# Antibody Fv variants against Gp12

The starting design is an antibody Fv modelled on Gp12 from Pseudomonadota, with VH mainly against a helix and nearby loops, and VL along the adjacent strands. All structures and binding effects here are computed, not measured.

Target: MMKYRYTGPSSGVTLADGTEVLLWPDRVVELPEAHDYVKTLVALKHLHAEPEVVGVSTSRRKNTSDGKTEVSSGS

Starting design: VH: EVQLVQSGAEVKKPGSSVKVSCKASGGTFSTLTISWVRQAPGQGLEWMGAIILILDKINYAQKFQGRVTITADESTSTAYMELSSLRSEDTAVYYCARKEFPRTYFEYWGQGTLVTVSS VL: NFMLTQPHSVSESPGKTVTISCTRSSGSIGFGGVQWYQQRPGSAPTTVIYEFSKRASGVPDRFSGSIDSSSNSASLTISGLKTEDEADYYCQSEDLSNRMAVFGGGTKLTVL

Numbering is sequential along each chain. Binder residues carry VH or VL; all others belong to the target.

In CDR-H3, VH F101 lies against Y37, T40, L41 and L44 of the target helix, while VH P102 sits among P9, S11, Y37, L41 and H46. VH I54 and VH L55 meet the helix from CDR-H2. On the strands, VL F31 covers E20, V21 and L22, and CDR-L3 reaches G12 and T14. This design is the first template, and only a variant with a predicted gain replaces a template.

## Round 1: VL F52Y

VL F52Y leaves predicted binding essentially unchanged. Either ring at this CDR-L2 position rests on target W24, so the added hydroxyl appears to offer little. The mutation is not kept.

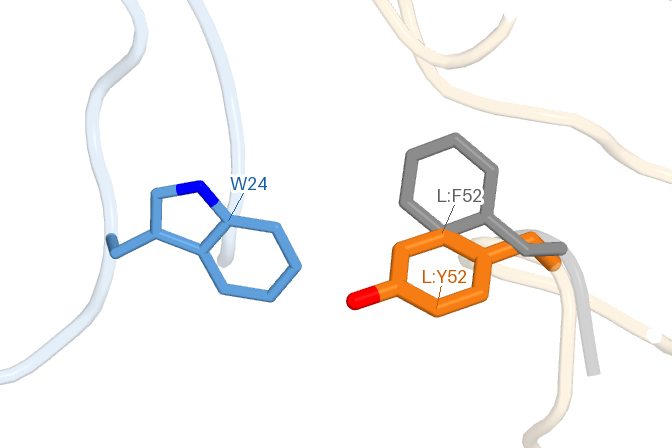
VL F52Y beside target W24, with the old side chain gray, the new one orange and the target residue blue. Each close-up shows one of several predicted models, with close polar atoms joined by dashes; a bond that most other predictions lack is treated as absent in the text.

## Round 2: VH P102G

VH P102G is predicted to diminish binding. Besides its packing, the proline makes a backbone hydrogen bond to target S11. The glycine variant cannot be placed reliably, so its contacts are unknown, but removing the ring plausibly costs both packing surface and CDR-H3 rigidity. Proline stays.

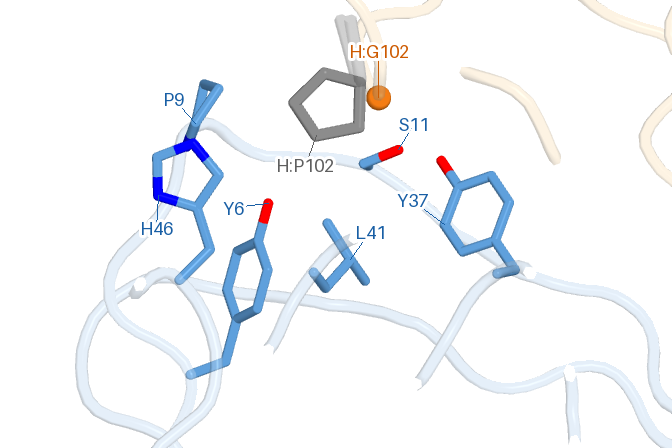
VH P102G overlaid on the template's pose, among target Y6, P9, S11, Y37, L41 and H46.

## Round 3: VL S97A

For VL S97A, the predicted effect is neutral. The CDR-L3 serine lies against target T14, which alanine only grazes, suggesting that this side-chain contact contributes little. The template stands.

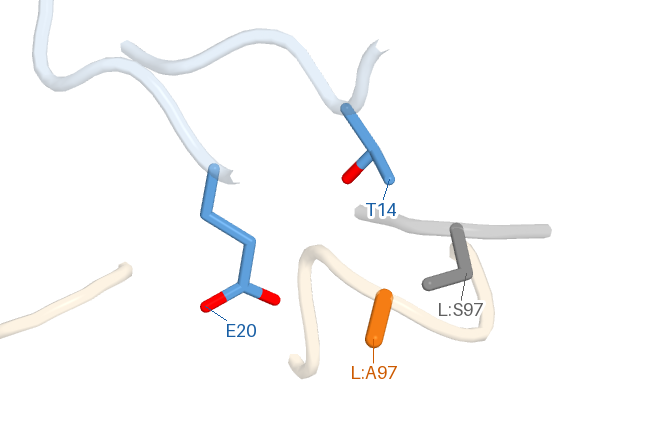
VL S97A with target T14 and E20.

## Round 4: VH T104L

VH T104L gives a predicted gain. Threonine at this CDR-H3 position hardly reaches target S11, whereas leucine settles against it. The longer nonpolar side chain probably fills space over the strand, outweighing the loss of the contact between VL F52 and target W24. This variant becomes the template.

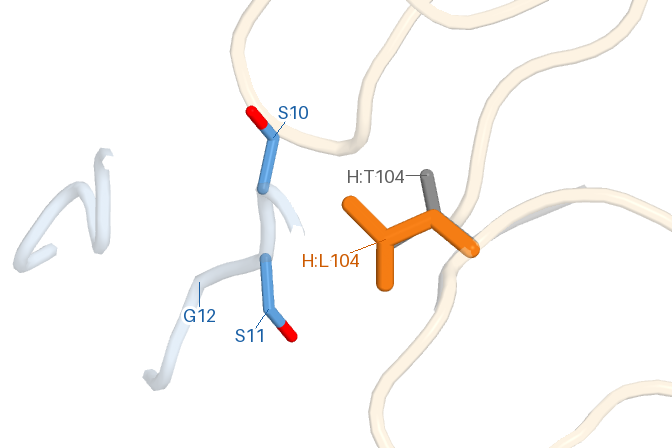
VH T104L with target S10, S11 and G12.

## Round 5: VH I52H

With VH I52H, predicted binding stays about the same. Neither residue at this CDR-H2 position touches the target consistently, which may explain why a more polar side chain is tolerated. Isoleucine is retained.

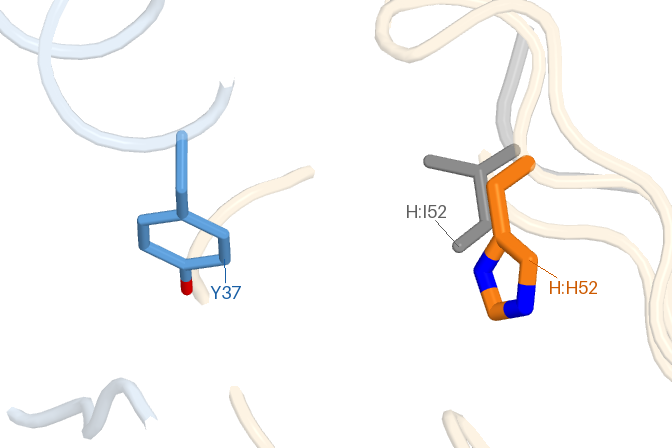
VH I52H with target Y37.

## Round 6: VH P102N

VH P102N brings a large predicted loss. Asparagine keeps the backbone hydrogen bond to target S11, still meets P9 and L41, and adds a hydrogen bond to Y6. However, packing against S11 and H46 disappears. The new polar bond apparently cannot replace the fit and backbone restraint of proline, which remains in the template.

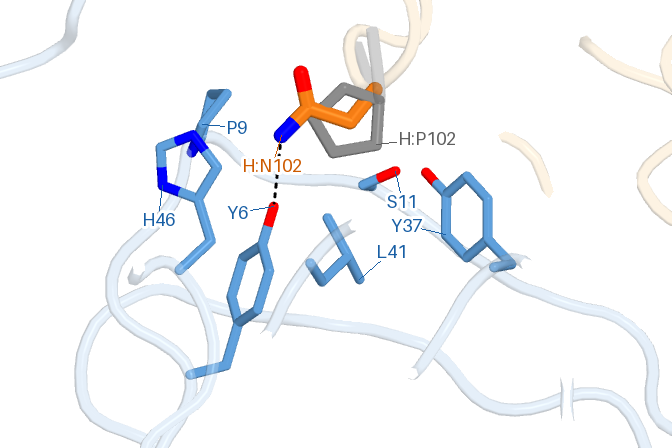
VH P102N among target Y6, P9, S11, Y37, L41 and H46, with the template overlaid on the new pose.

## Round 7: VH L104Q and VL S28D

Together, VH L104Q and VL S28D are expected to reduce affinity. Glutamine lies against target S11 as leucine does, and VL position 28, in CDR-L1, has no stable contact in either form. Elsewhere, VL L96 gains contacts with target T14 and E20, VL F52 regains W24, and VL S97 loses its packing against T14.

Partly burying a polar amide could be costly, as could the added negative charge, but neither mutation is tested alone. Both are dropped.

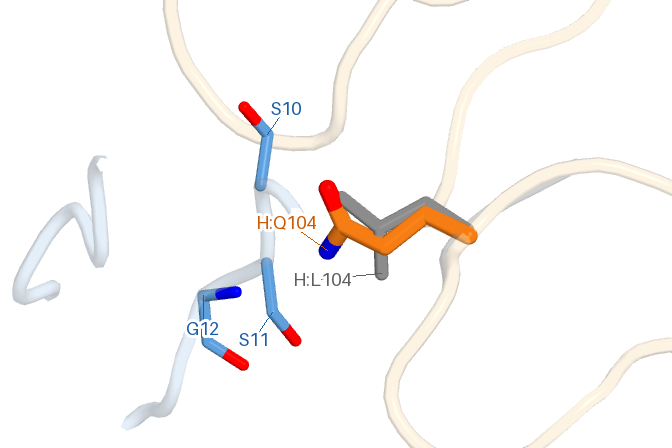
VH L104Q near target S10, S11 and G12, with the template overlaid on the new pose.

## Round 8: VL F31K and VL L96Y

Pairing VL F31K with VL L96Y makes no clear difference to predicted binding. Lysine trades the ring's packing against target E20 for a salt bridge and still touches L22. Tyrosine extends the leucine's contact with G12 to S11 and V13, and hydrogen-bonds to the S11 backbone. These polar bonds may only repay the cost of shedding water, or the mutations may offset each other. Neither is adopted.

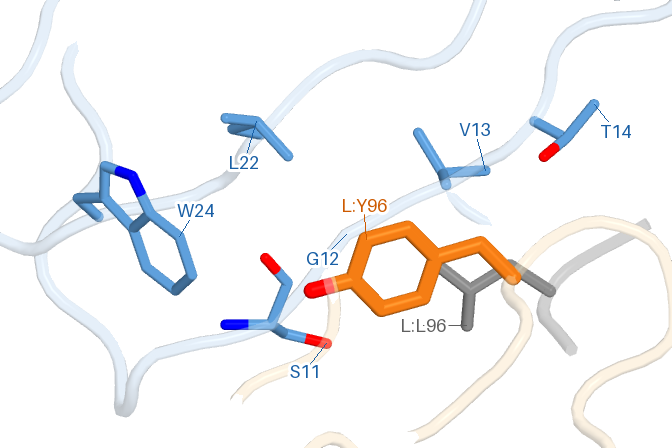
VL L96Y with target S11, G12, V13, T14, L22 and W24.

## Round 9: VL G30I and VL S97A

The combination of VL G30I and VL S97A is predicted to boost binding. In CDR-L1, isoleucine just brushes target L22, where glycine has no lasting contact. In CDR-L3, the template's serine touches and hydrogen-bonds to T14; alanine also touches it, with a backbone hydrogen bond that needs no hydroxyl.

VL S97A alone is neutral in round 3, which hints at a role for the isoleucine, perhaps in shaping its loop. The template has changed since then, however, and these small contact differences do not settle the cause. Both mutations are carried forward.

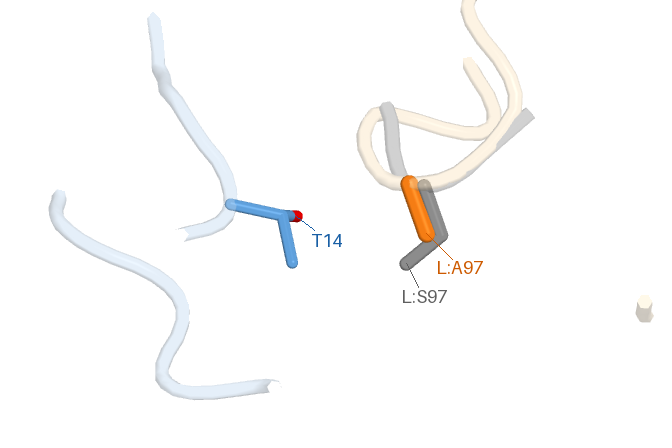
VL S97A beside target T14, with the previous template overlaid on the new pose.

## Round 10: VL S53L

The predicted effect of VL S53L is negative. The CDR-L2 serine only skims S72 and S75 at the target's C-terminal end, and leucine makes no persistent contact, while VL I30 now rests on L22. The contacts offer no convincing explanation. Serine stays.

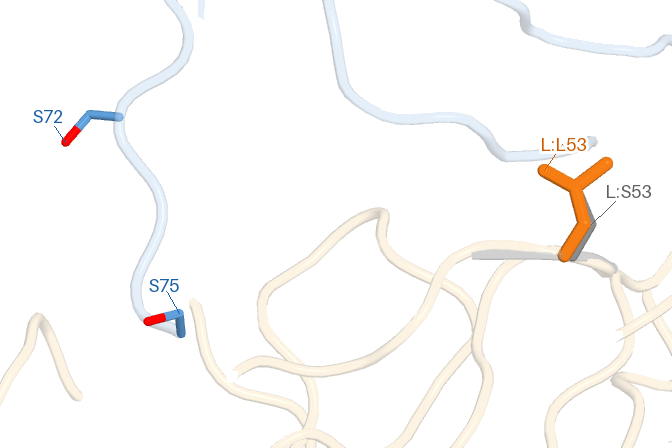
VL S53L with target S72 and S75.

## Round 11: VL F31Y and VL L96F

Predicted binding is roughly unchanged by VL F31Y with VL L96F. Each new ring keeps its predecessor's target partners: E20 and L22 for tyrosine, G12 and V13 for phenylalanine. Elsewhere, contacts form with Y37 and S10, while a salt bridge between VH K57 and target D36 is lost. Extra bulk seems to bring no net benefit, and the pair is set aside.

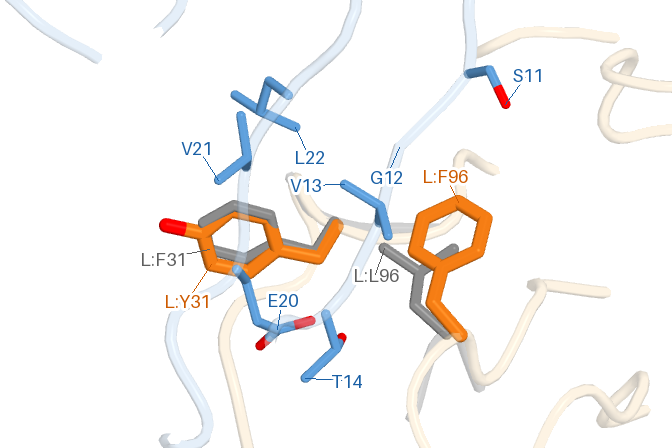
VL L96F and VL F31Y with target S11 to T14 and E20 to L22.

## Round 12: VH P102V

VH P102V is expected to reduce affinity sharply. Proline nestles among target P9, S11, Y37, L41 and H46, whereas the valine variant has no dependable binding geometry. Valine is nonpolar and similar in size, so hydrophobicity alone seems insufficient. Taken with glycine and asparagine, it suggests that the site depends on the ring's shape and the backbone conformation it imposes. The template stands.

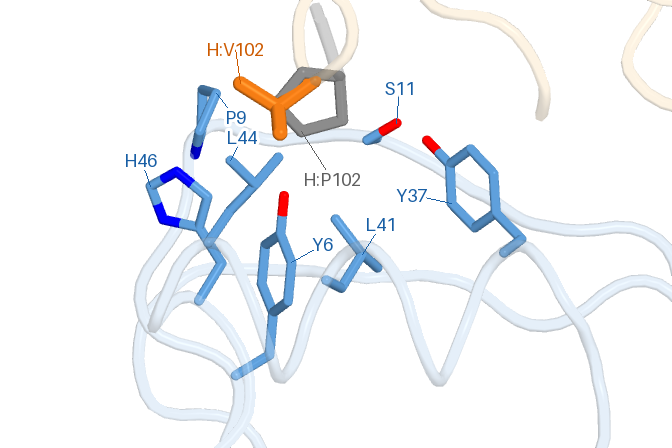
VH P102V among target Y6, P9, S11, Y37, L41, L44 and H46.

## Round 13: VL F31I

VL F31I produces neither a clear predicted gain nor a loss. Isoleucine covers target E20 and L22 as phenylalanine does, so this patch apparently needs no aromatic ring. The template keeps phenylalanine.

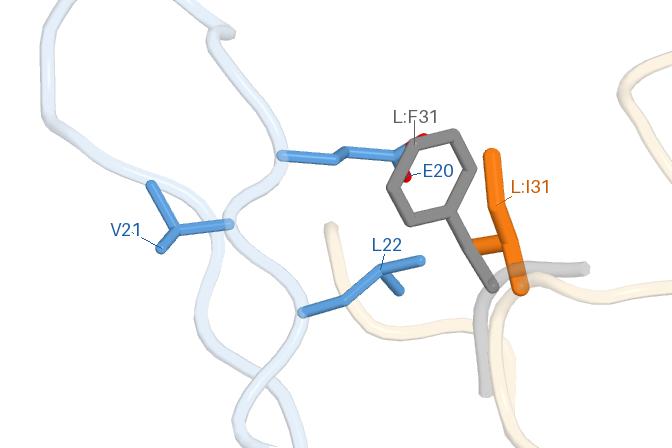
VL F31I with target E20, V21 and L22.

## Round 14: VL R99Y

VL R99Y is expected to enhance affinity. In the template, this CDR-L3 arginine forms a salt bridge with target D36; tyrosine instead lies against Y37. The bridge from VH K57 to D36 also disappears. Aromatic packing may be worth more here than charge pairs, which compete with water at a protein surface. The mutation joins the template.

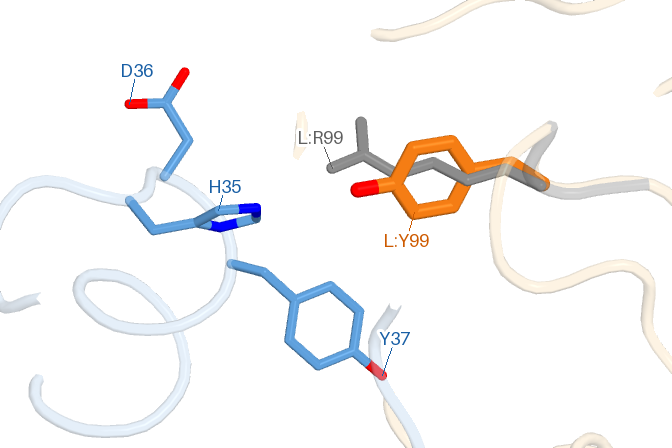
VL R99Y with target H35, D36 and Y37.

## Round 15: VH F101M

For VH F101M, the predicted effect is strongly negative. Phenylalanine spans target Y37, T40, L41 and L44, but methionine loses both leucines, and neighboring VH P102 stops packing against S11. A narrow, flexible side chain probably cannot cover this helix face as a broad ring does. The mutation is rejected.

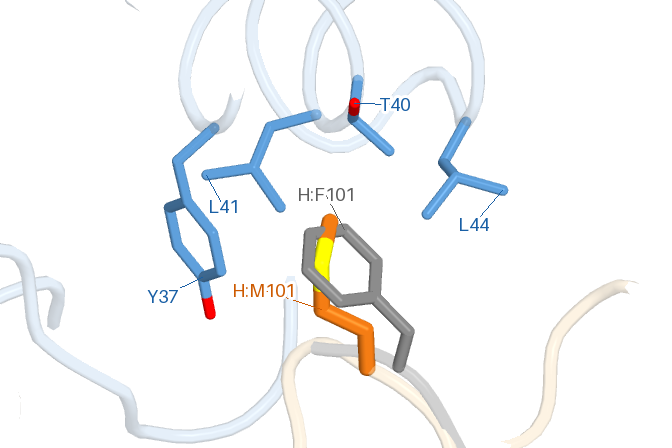
VH F101M near target Y37, T40, L41 and L44, with the template overlaid on the new pose.

## Round 16: VH I54Y

With VH I54Y, predicted binding is greatly reduced. The CDR-H2 isoleucine fits against target T40 and L44. Tyrosine may be too bulky for that space, although the variant's placement is too uncertain to show it. Isoleucine stays.

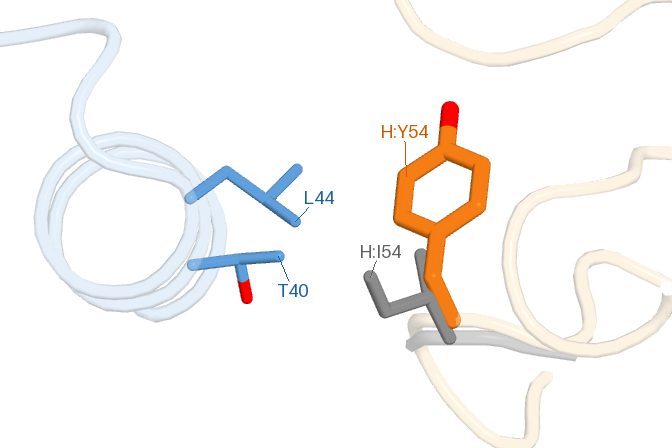
VH I54Y overlaid on the template's pose, beside target T40 and L44.

## Final design: VH T104L with VL G30I, S97A and R99Y

The best design of the series is the round 14 variant, with a large predicted gain over the start. Confidence in its modelled interface is moderate.

Final design: VH: EVQLVQSGAEVKKPGSSVKVSCKASGGTFSTLTISWVRQAPGQGLEWMGAIILILDKINYAQKFQGRVTITADESTSTAYMELSSLRSEDTAVYYCARKEFPRLYFEYWGQGTLVTVSS VL: NFMLTQPHSVSESPGKTVTISCTRSSGSIIFGGVQWYQQRPGSAPTTVIYEFSKRASGVPDRFSGSIDSSSNSASLTISGLKTEDEADYYCQSEDLANYMAVFGGGTKLTVL

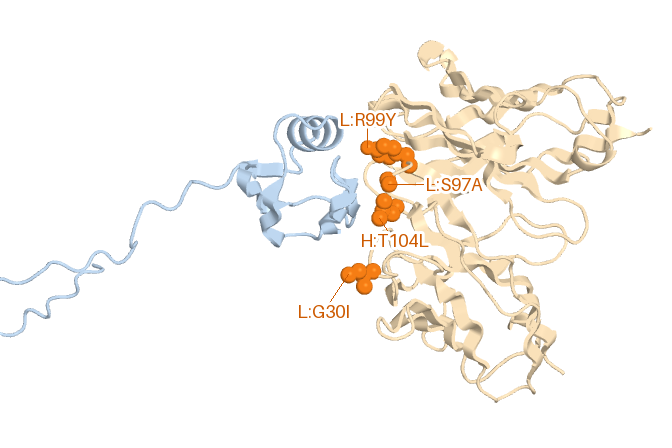
The whole final complex, with the target pale blue, the binder pale orange and side chains that differ from the start as orange spheres.

## What Gp12 wants from a binder

The predictions favor a closely fitted, largely nonpolar core: phenylalanine at VH 101 across target Y37, T40, L41 and L44; proline at VH 102 among P9, S11, L41 and H46; and isoleucine at VH 54 against T40 and L44. Around that core, they favor leucine at VH 104 over S11, tyrosine at VL 99 against Y37, and isoleucine at VL 30 paired with alanine at VL 97.

VL 31, VL 52, VL 96 and VH 52 tolerate the alternatives tried, some only tested in pairs, without a predicted gain. The changes to avoid are replacing the proline, giving up the ring at VH 101, and placing tyrosine at VH 54. Leucine at VL 53 and the pairing of VH L104Q with VL S28D are also disfavored. An added hydrogen bond or salt bridge is no assurance of better predicted binding on this surface, where side-chain fit appears to matter more.